# Antibody Fv substitutions at the KhpA interface

The target was the RNA-binding protein KhpA.

Target sequence: MIADFVAQFAKLIASYPDDVRVEVKEGDETAEILLYANQSDIGKLIGKEGKMIGAIKTVISGCKAKDGMSYRINVEAIK

Starting Fv, numbered sequentially along each chain: VH: QVQLVQSGAEVKKPGASVKVSCKASGYTFTIYSIHWVRQAPGQGLEWMGYIWAAYDETKYNEKFRGKATMTSDTSASTAYMELSSLRSDDTAVYYCARNDSSSFTLAYWGQGTTVTVSS VL: DIVMTQSPSTLSASVGDRVTITCKASQDVNDYLAWYQQKPGKAPKLLISDASFLESGVPSRFSGSGSGTEFTLTISSLQPDDFATYFCQQSLNFVHTFGQGTKLEIK

Folding the sequences together gives this model.
């Protein structure tokens, strides 16, 4: 659910949307979202002064109010 | 595993300059910013700024603008911080650290480089 | 500029005590708040990100809470290894400010 939103958002930004993958590591009340993308897209996904990834994090924070999970997102390049 | 390894301790005289290096490994260097943090003896932590190779971007805490110069060599996965016109109150431990993209926290730290400025 | 103010500056406690450290931000920093532990001669170690997210490998006796302008770090049952200095840090807009630190001393 949240992972699908993150993947769709990343694909809209990415020059290589087919390289976008999302993994979720879940704990009891926490989840880490690992967003993988083409190395050339990483800068776009983070954004200058972190503004793009900050916007994604704001959307994710809204989901915490619905499902009670605390989410963290990290961006990594596909090897 | 992510590692940041800094250059060794430096002893300098007032008026000199020093360049501290921070070699990164275990991740793609350009993706994350490298931040520099100062800690004077017995004092707290003070953020100096960052360099971010993915954006060719450098941002300074205004306190250190003109004193510090941050550069990088992407091919060597190494960030540098140069301090100019050293004074005795520049004596401190200087850390490099890598951010975490989600929280913008400093998740990984170098071992620190002690710079001592004395006449 | 966002100022981070910690209290207390020094805290003395015994093994087994519940310890609380407070951090106040001069502006709303949302959840962009981290806690670090630093032992003498060592680099800081990240304990908590996003105000309450416990970092991997950090003992569960550590917890963080708060949002906006007031935050707390709690150690539910103090252990000898927890004797250290603790710093809060805001990172709103990718600009960082540390609190002045809280030295936790064992009685």
């Amino acid at each position: 659910m949240i992972a699908d939103f993150v993947a769709q958002f990343a694909k809209l930004i990415a020059s290589y949307p087919d390289d976008v993958r999302v993994e979720v590591k879940e704990g009891d009340e926490t989840a880490e979202i690992l967003l993988y993308a083409n190395q050339s897209d990483i800068g776009k996904l983070i954004g200058k002064e972190g503004k793009m990834i900050g916007a994604i994090k704001t959307v994710i924070s809204g989901c915490k109010a619905k499902d009670g999970m605390s989410y963290r997102i990290n961006v990594e390049a596909i090897k | 595993q992510v590692q940041l390894v800094q250059s060794g301790a430096e002893v300098k005289k007032p008026g000199a300059s020093v360049k501290v290096s921070c070699k990164a490994s275990g991740y793609t260097f350009t993706i994350y910013s490298i931040h520099w943090v100062r800690q004077a003896p017995g004092q707290g932590l003070e953020w100096m700024g960052y360099i971010w190779a993915a954006y060719d971007e450098t941002k300074y805490n205004e306190k250190f603008r003109g004193k510090a110069t941050m550069t990088s060599d992407t091919s060597a996965s190494t960030a540098y911080m140069e301090l100019s016109s050293l004074r005795s109150d520049d004596t401190a431990v200087y850390y490099c650290a890598r951010n975490d993209s989600s929280s913008f926290t400093l998740a990984y730290w170098g071992q620190g480089t002690t710079v001592t400025v004395s006449s | 500029d966002i100022v981070m103010t910690q209290s207390p500056s020094t805290l003395s406690a015994s093994v087994g005590d519940r310890v609380t450290i407070t951090c106040k931000a001069s502006q709303d920093v949302n959840d962009y708040l981290a806690w670090y532990q630093q032992k003498p001669g060592k680099a800081p170690k990240l304990l908590i990100s996003d105000a309450s997210f416990l970092e991997s490998g950090v003992p569960s006796r550590f917890s963080g809470s708060g949002s906006g302008t007031e935050f707390t770090l709690t150690i539910s049952s103090l252990q000898p290894d927890d004797f250290a200095t603790y710093f809060c840090q805001q990172s709103l807009n990718f600009v960082h400010t540390f609190g002045q630190g809280t030295k936790l001393e064992i009685k």

All structures and binding outcomes described here were computed by a predictive model rather than measured.

## The heavy-chain loops

The first candidate carried heavy Ala54Leu in CDR-H2, and its predicted binding was stronger. Alanine had made no stable contact, whereas leucine reached Ile42 and Gly43 on a target helix. The longer side chain probably helped by covering nonpolar surface, and this candidate became the parent sequence.

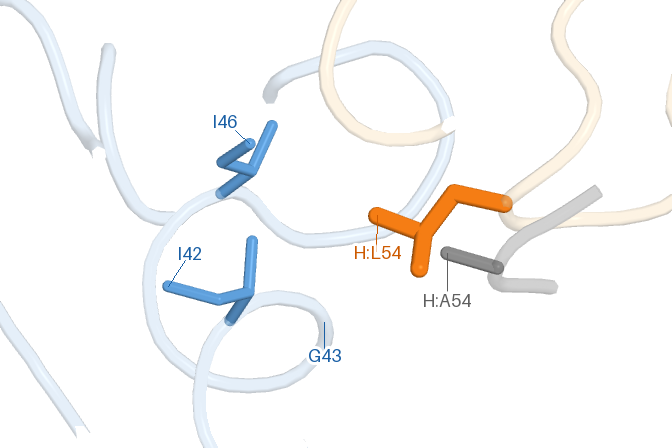
Heavy Ala54Leu beside target Ile42, Gly43 and Ile46, with the old side chain in gray, the new one in orange and target residues in blue. The close-ups each come from a single predicted structure, whose polar contacts are dashed; the discussion ignores those that don't recur across predictions.

Heavy Ser102Gly, in CDR-H3, left predicted binding about the same and was not kept. A main-chain hydrogen bond with target Ile73 gave way to bonds from the glycine backbone to target Lys57 and Asn74, apparently an even exchange.

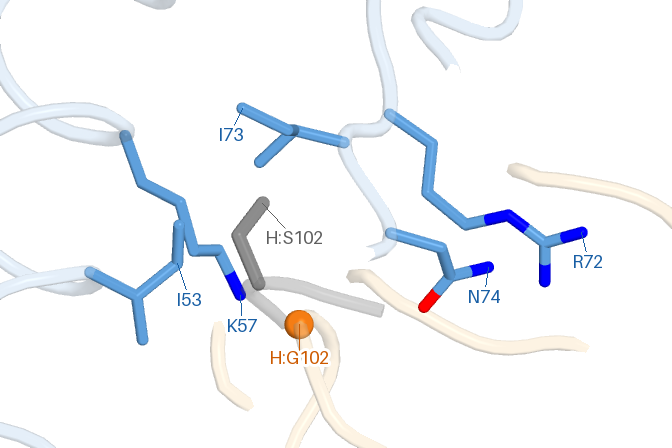
Heavy Ser102Gly with target Lys57, Arg72, Ile73 and Asn74.

With heavy Tyr32Met in CDR-H1, the modelled interface neither improved nor deteriorated. Tyrosine had hydrogen-bonded to the backbone of target Val75, while methionine lay against target Ile46. Nonpolar contact may have compensated for the missing bond. The parent sequence was retained.

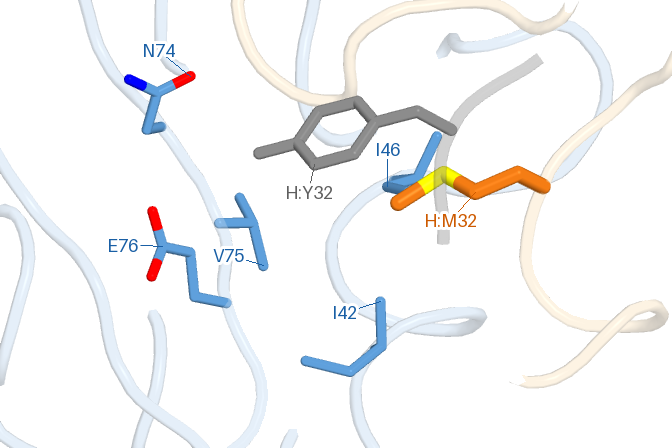
Heavy Tyr32Met near target Ile42, Ile46 and Val75.

The double substitution heavy Tyr32Phe/Trp52Phe, spanning CDR-H1 and CDR-H2, made little predicted difference and was set aside. Heavy Phe32 traded the bond to target Val75 for contact with target Ile42 and Ile46. Heavy Phe52 still met target Ile46, though no longer Glu49, suggesting that a smaller aromatic ring could serve there.

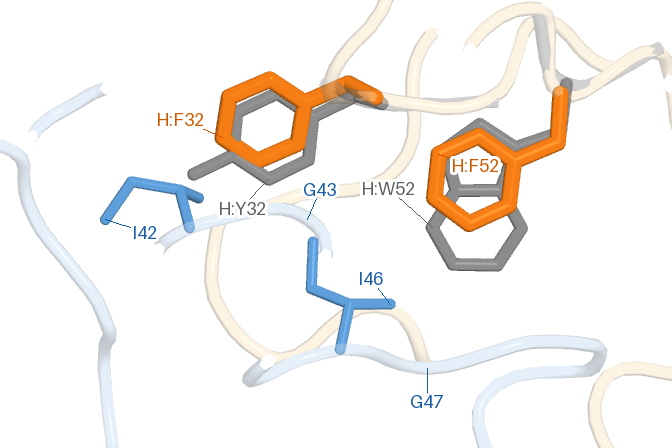
Heavy Tyr32Phe/Trp52Phe near target Ile42, Ile46 and Gly47, with the old binder superimposed on the new pose.

Heavy Ile31Asn/Tyr55Phe, in the same two loops, was predicted to strengthen binding. Isoleucine had rested against target Ile42 and Glu76; asparagine stayed against Ile42 and hydrogen-bonded to the target backbone at Gln39 and Gly43. Lacking a hydroxyl, heavy Phe55 gave up tyrosine's bonds to the target backbone but still covered Gly47 and Lys48 in the target loop. Nearby, heavy Tyr32 lost its bond to target Val75 and gained contact with target Ile42. Neither substitution was tested alone, and both entered the parent sequence.

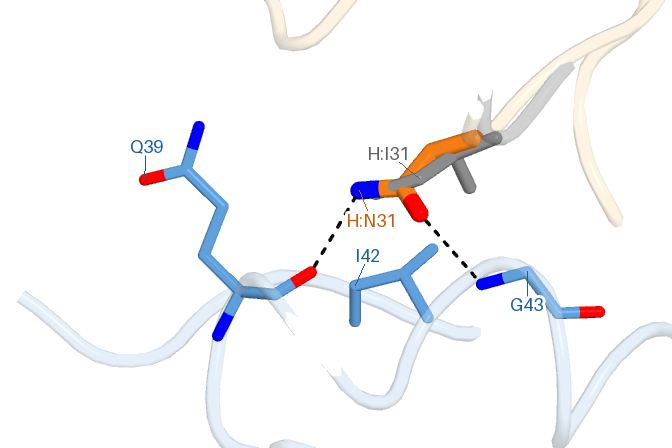
Heavy Ile31Asn with target Gln39, Ile42 and Gly43, the old binder overlaid on the new pose.

Heavy Tyr32Met was tried again on this background, gave a predicted loss and was dropped. Tyrosine now touched both Ile42 and Ile46 of the target, but methionine reached only Ile46. The previously neutral substitution may have become costly because the ring had taken on a different role.

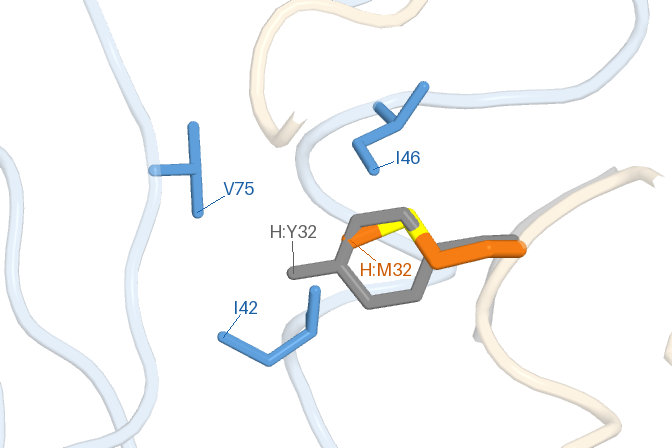
Heavy Tyr32Met alongside target Ile42, Ile46 and Val75.

## CDR-L2 at the target strands, and CDR-H1 and CDR-H2

Light Ser52Val, in CDR-L2, produced a predicted gain and was carried forward. Serine had no persistent partner, and valine only grazed the target strand residues Thr30 and Ser70, while light Asp50 lost a salt bridge to target Arg72. These contacts did not readily explain the gain.

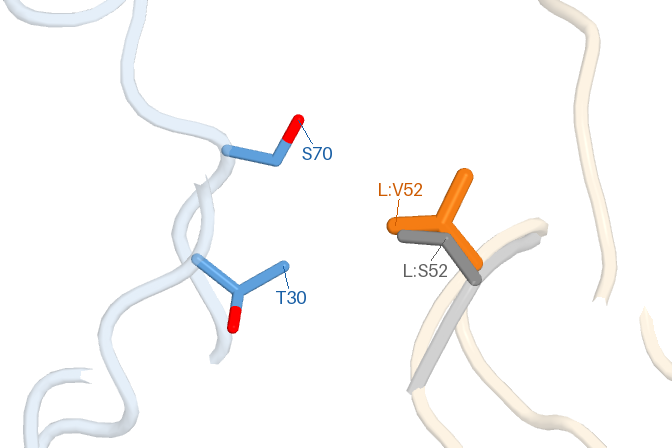
Light Ser52Val near target Thr30 and Ser70.

The candidate with heavy Asn31Asp was predicted to bind more weakly and was discarded. Aspartate hydrogen-bonded to target Gln39 but lost asparagine's bonds to the target backbone and its contact with Ile42 and Gly43. A carboxylate cannot donate hydrogen bonds as an amide does, and its charge may have been poorly accommodated near backbone carbonyls.

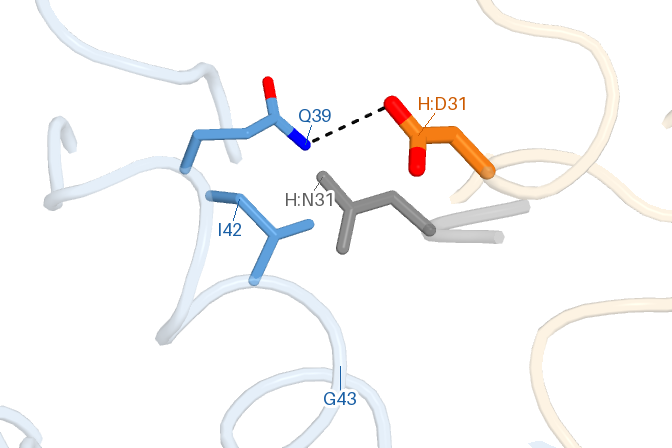
Heavy Asn31Asp beside target Gln39, Ile42 and Gly43.

After light Asp50Arg/Val52Leu in CDR-L2, the modelled interface deteriorated sharply. Aspartate had formed a salt bridge with target Lys57, whereas arginine placed a positive charge against both that lysine and target Arg72. Leucine merely brushed target Ser70. Repulsion was a plausible cause, although the substitutions were not separated, and neither was kept.

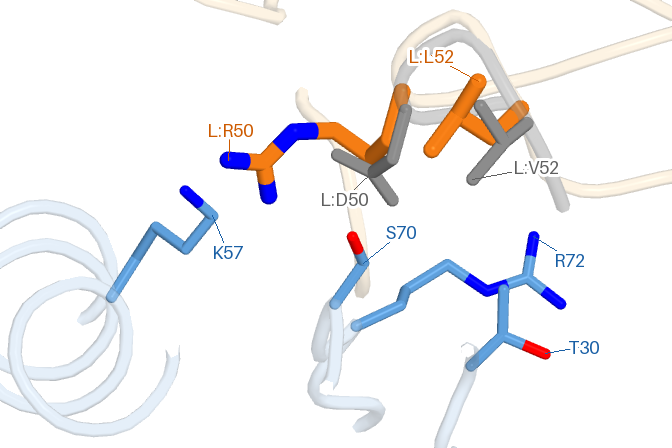
Light Asp50Arg/Val52Leu with target Thr30, Lys57, Ser70 and Arg72.

Heavy Phe55Gly/light Val52Ser caused a large predicted loss, leaving the parent sequence unchanged. The complex could not be modelled reliably, so its contacts were unknown. Glycine removed the ring that had covered target Gly47 and Lys48 and may have loosened CDR-H2, while serine reversed an earlier favorable substitution. Both could have contributed.

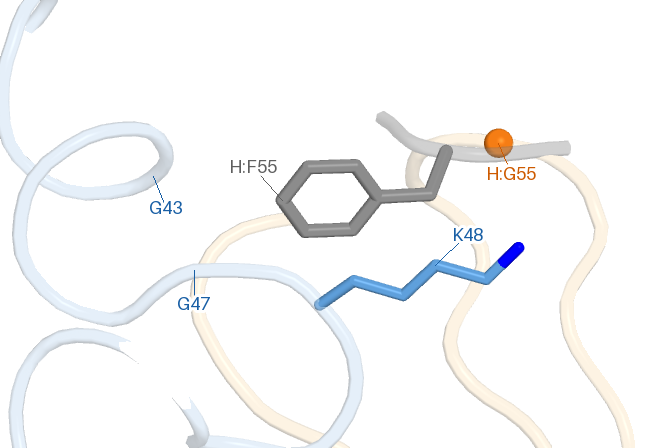
Heavy Phe55Gly with target Gly43, Gly47 and Lys48.

Light Phe53Ile, in CDR-L2, was predicted to weaken binding and was not adopted. Phenylalanine had spread across target Thr30, Ala31, Ser70, Tyr71 and Arg72, of which isoleucine retained only Thr30 and Arg72. A flat ring seemed to cover these strands better than a compact, branched side chain.

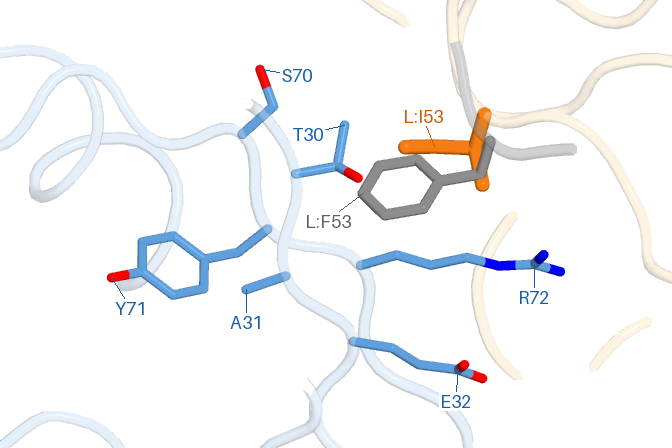
Light Phe53Ile near target Thr30 to Glu32 and Ser70 to Arg72.

Predicted binding was essentially unchanged by heavy Asn31Leu, and asparagine stayed in the parent sequence. Leucine made no lasting contact, but heavy Phe55 reached target Gly43 and heavy Glu57 bonded to the backbone of target Glu49, perhaps in compensation. Asparagine's hydrogen bonds thus appeared dispensable, suggesting that the earlier loss with aspartate owed something to charge.

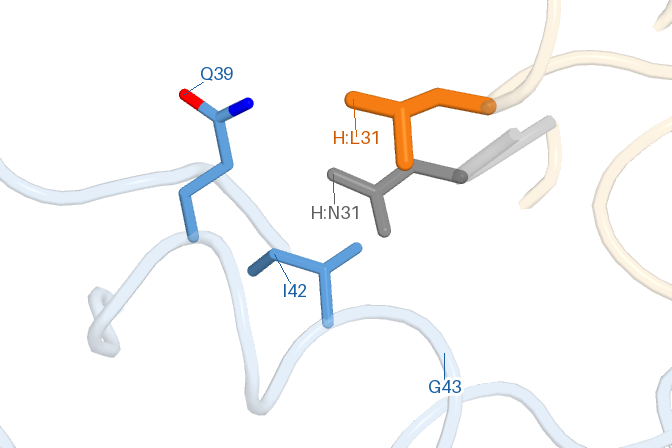
Heavy Asn31Leu near target Gln39, Ile42 and Gly43.

## The target loop, Lys57 and the strands

The modelled interface improved with heavy Phe104Met/light Ser91Thr, in CDR-H3 and CDR-L3, and this candidate became the parent sequence. Phenylalanine had contacted target Gly50 and Ile53, whereas the more flexible methionine lay along the target loop at Glu49 and Gly50. Heavy Lys59 also settled against target Glu49. Light residue 91 made no stable target contact in either form, but an indirect effect was possible, so the gain belonged to the pair.

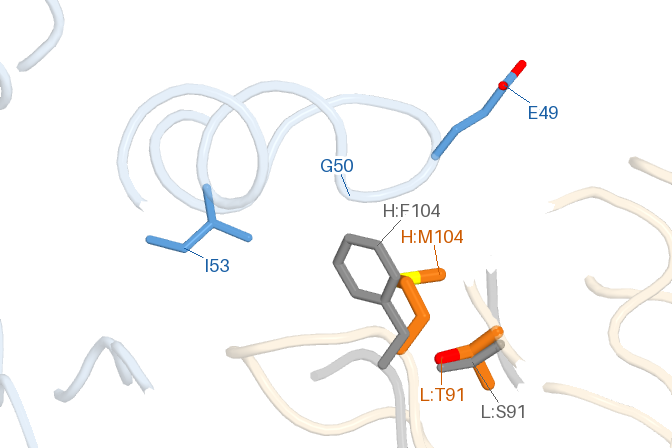
Heavy Phe104Met/light Ser91Thr with target Glu49, Gly50 and Ile53.

For light Tyr32Trp in CDR-L1, predicted binding was weaker, and tyrosine was retained. Tryptophan pressed against target Gly54 and Lys57, which tyrosine had only skimmed, but light Phe53 lost contact with target Glu32. The bulkier ring may have gained local contact at the expense of the fit elsewhere.

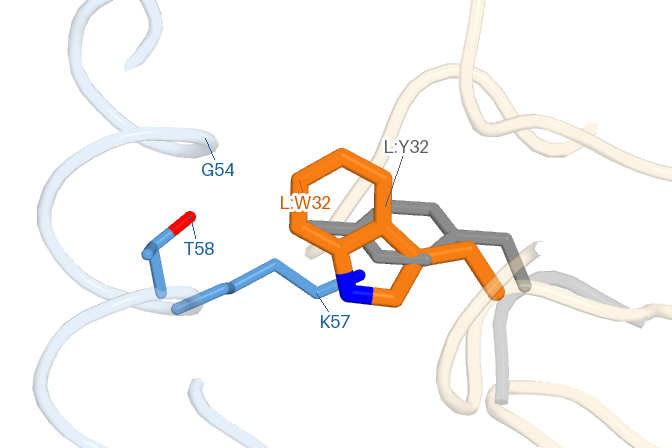
Light Tyr32Trp beside target Gly54, Lys57 and Thr58.

Light Phe53Ile, repeated on the current parent sequence, gave a large predicted loss and was again discarded. The ring's footprint on the target strands had grown to include Glu32, yet isoleucine touched only Arg72. The salt bridge from light Asp31 to target Lys57 also disappeared. Having more contact to lose may explain the heavier penalty.

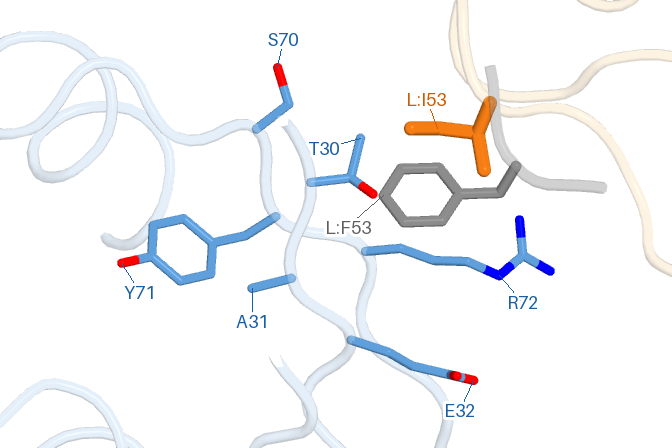
Light Phe53Ile with target Thr30, Ala31, Glu32, Ser70, Tyr71 and Arg72.

A candidate bearing heavy Trp52Ile in CDR-H2 was predicted to bind far more weakly and was not pursued. Tryptophan had rested on target Ile46 and Gly47, where the helix meets the loop, while isoleucine found no stable contact. Since phenylalanine had been tolerated in an earlier pair, the position probably required the reach of an aromatic ring.

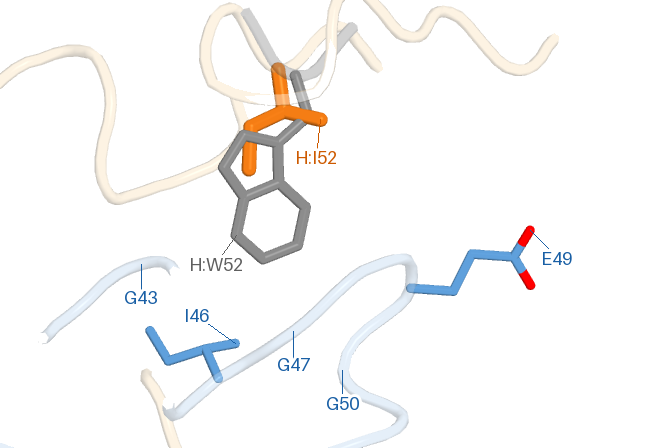
Heavy Trp52Ile near target Gly43, Ile46, Gly47 and Glu49.

Heavy Glu57Gln/light Asp31Gln, in CDR-H2 and CDR-L1, was predicted to weaken binding greatly and was rejected. Heavy Gln57 stayed against target Lys48 and replaced a like-charge approach to target Glu49 with a hydrogen bond. Light Gln31, however, lost the salt bridge to target Lys57 and made only glancing contact with target Lys64 and Ser70. Removing negative charge near target lysines may have outweighed the relief of repulsion, although neither substitution was isolated.

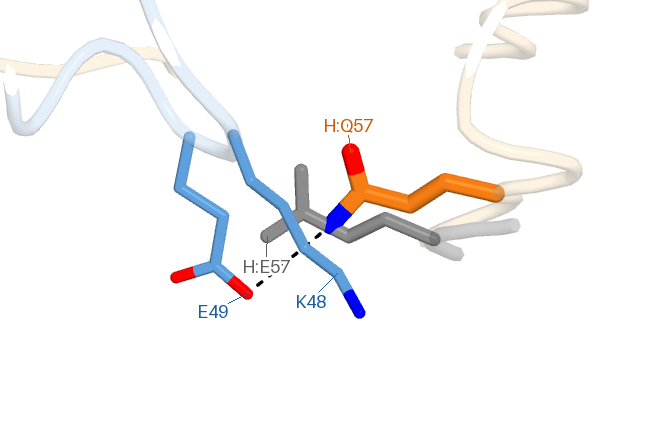
Heavy Glu57Gln beside target Lys48 and Glu49.

## The interface as a whole

The best candidate combined heavy Ile31Asn/Ala54Leu/Tyr55Phe/Phe104Met with light Ser52Val/Ser91Thr. Its predicted binding was far stronger than that of the starting Fv, and its interface was modelled with confidence.

Final Fv: VH: QVQLVQSGAEVKKPGASVKVSCKASGYTFTNYSIHWVRQAPGQGLEWMGYIWALFDETKYNEKFRGKATMTSDTSASTAYMELSSLRSDDTAVYYCARNDSSSMTLAYWGQGTTVTVSS VL: DIVMTQSPSTLSASVGDRVTITCKASQDVNDYLAWYQQKPGKAPKLLISDAVFLESGVPSRFSGSGSGTEFTLTISSLQPDDFATYFCQQTLNFVHTFGQGTKLEIK

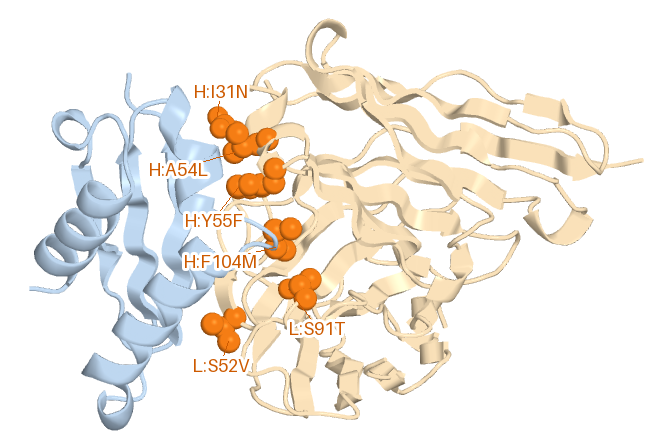
The final complex, with the target in pale blue, the binder in pale orange and side chains that differ from the start as orange spheres.

Along the target helix and loop from Gln39 to Gly50, the predictions favored aromatic rings at heavy 32, 52 and 55 and leucine at heavy 54. Asparagine at heavy 31 and methionine at heavy 104 were each favored as part of a pair, with heavy Phe55 and light Thr91 respectively, although leucine served about as well at heavy 31. Over the target strands, they favored phenylalanine at light 53 with valine beside it at light 52.

Complementary charges completed the preferred model: light Asp31 and Asp50 paired with target Lys57, light Glu55 with target Arg72, and heavy Lys59 with target Glu49. The predictions argued against isoleucine at heavy 52 or light 53, aspartate at heavy 31, tryptophan at light 32, and methionine at heavy 32 once tyrosine there spanned target Ile42 and Ile46. On the less direct evidence of paired substitutions, they also disfavored removing the ring at heavy 55 and neutralizing or reversing the acidic residues that faced target lysines.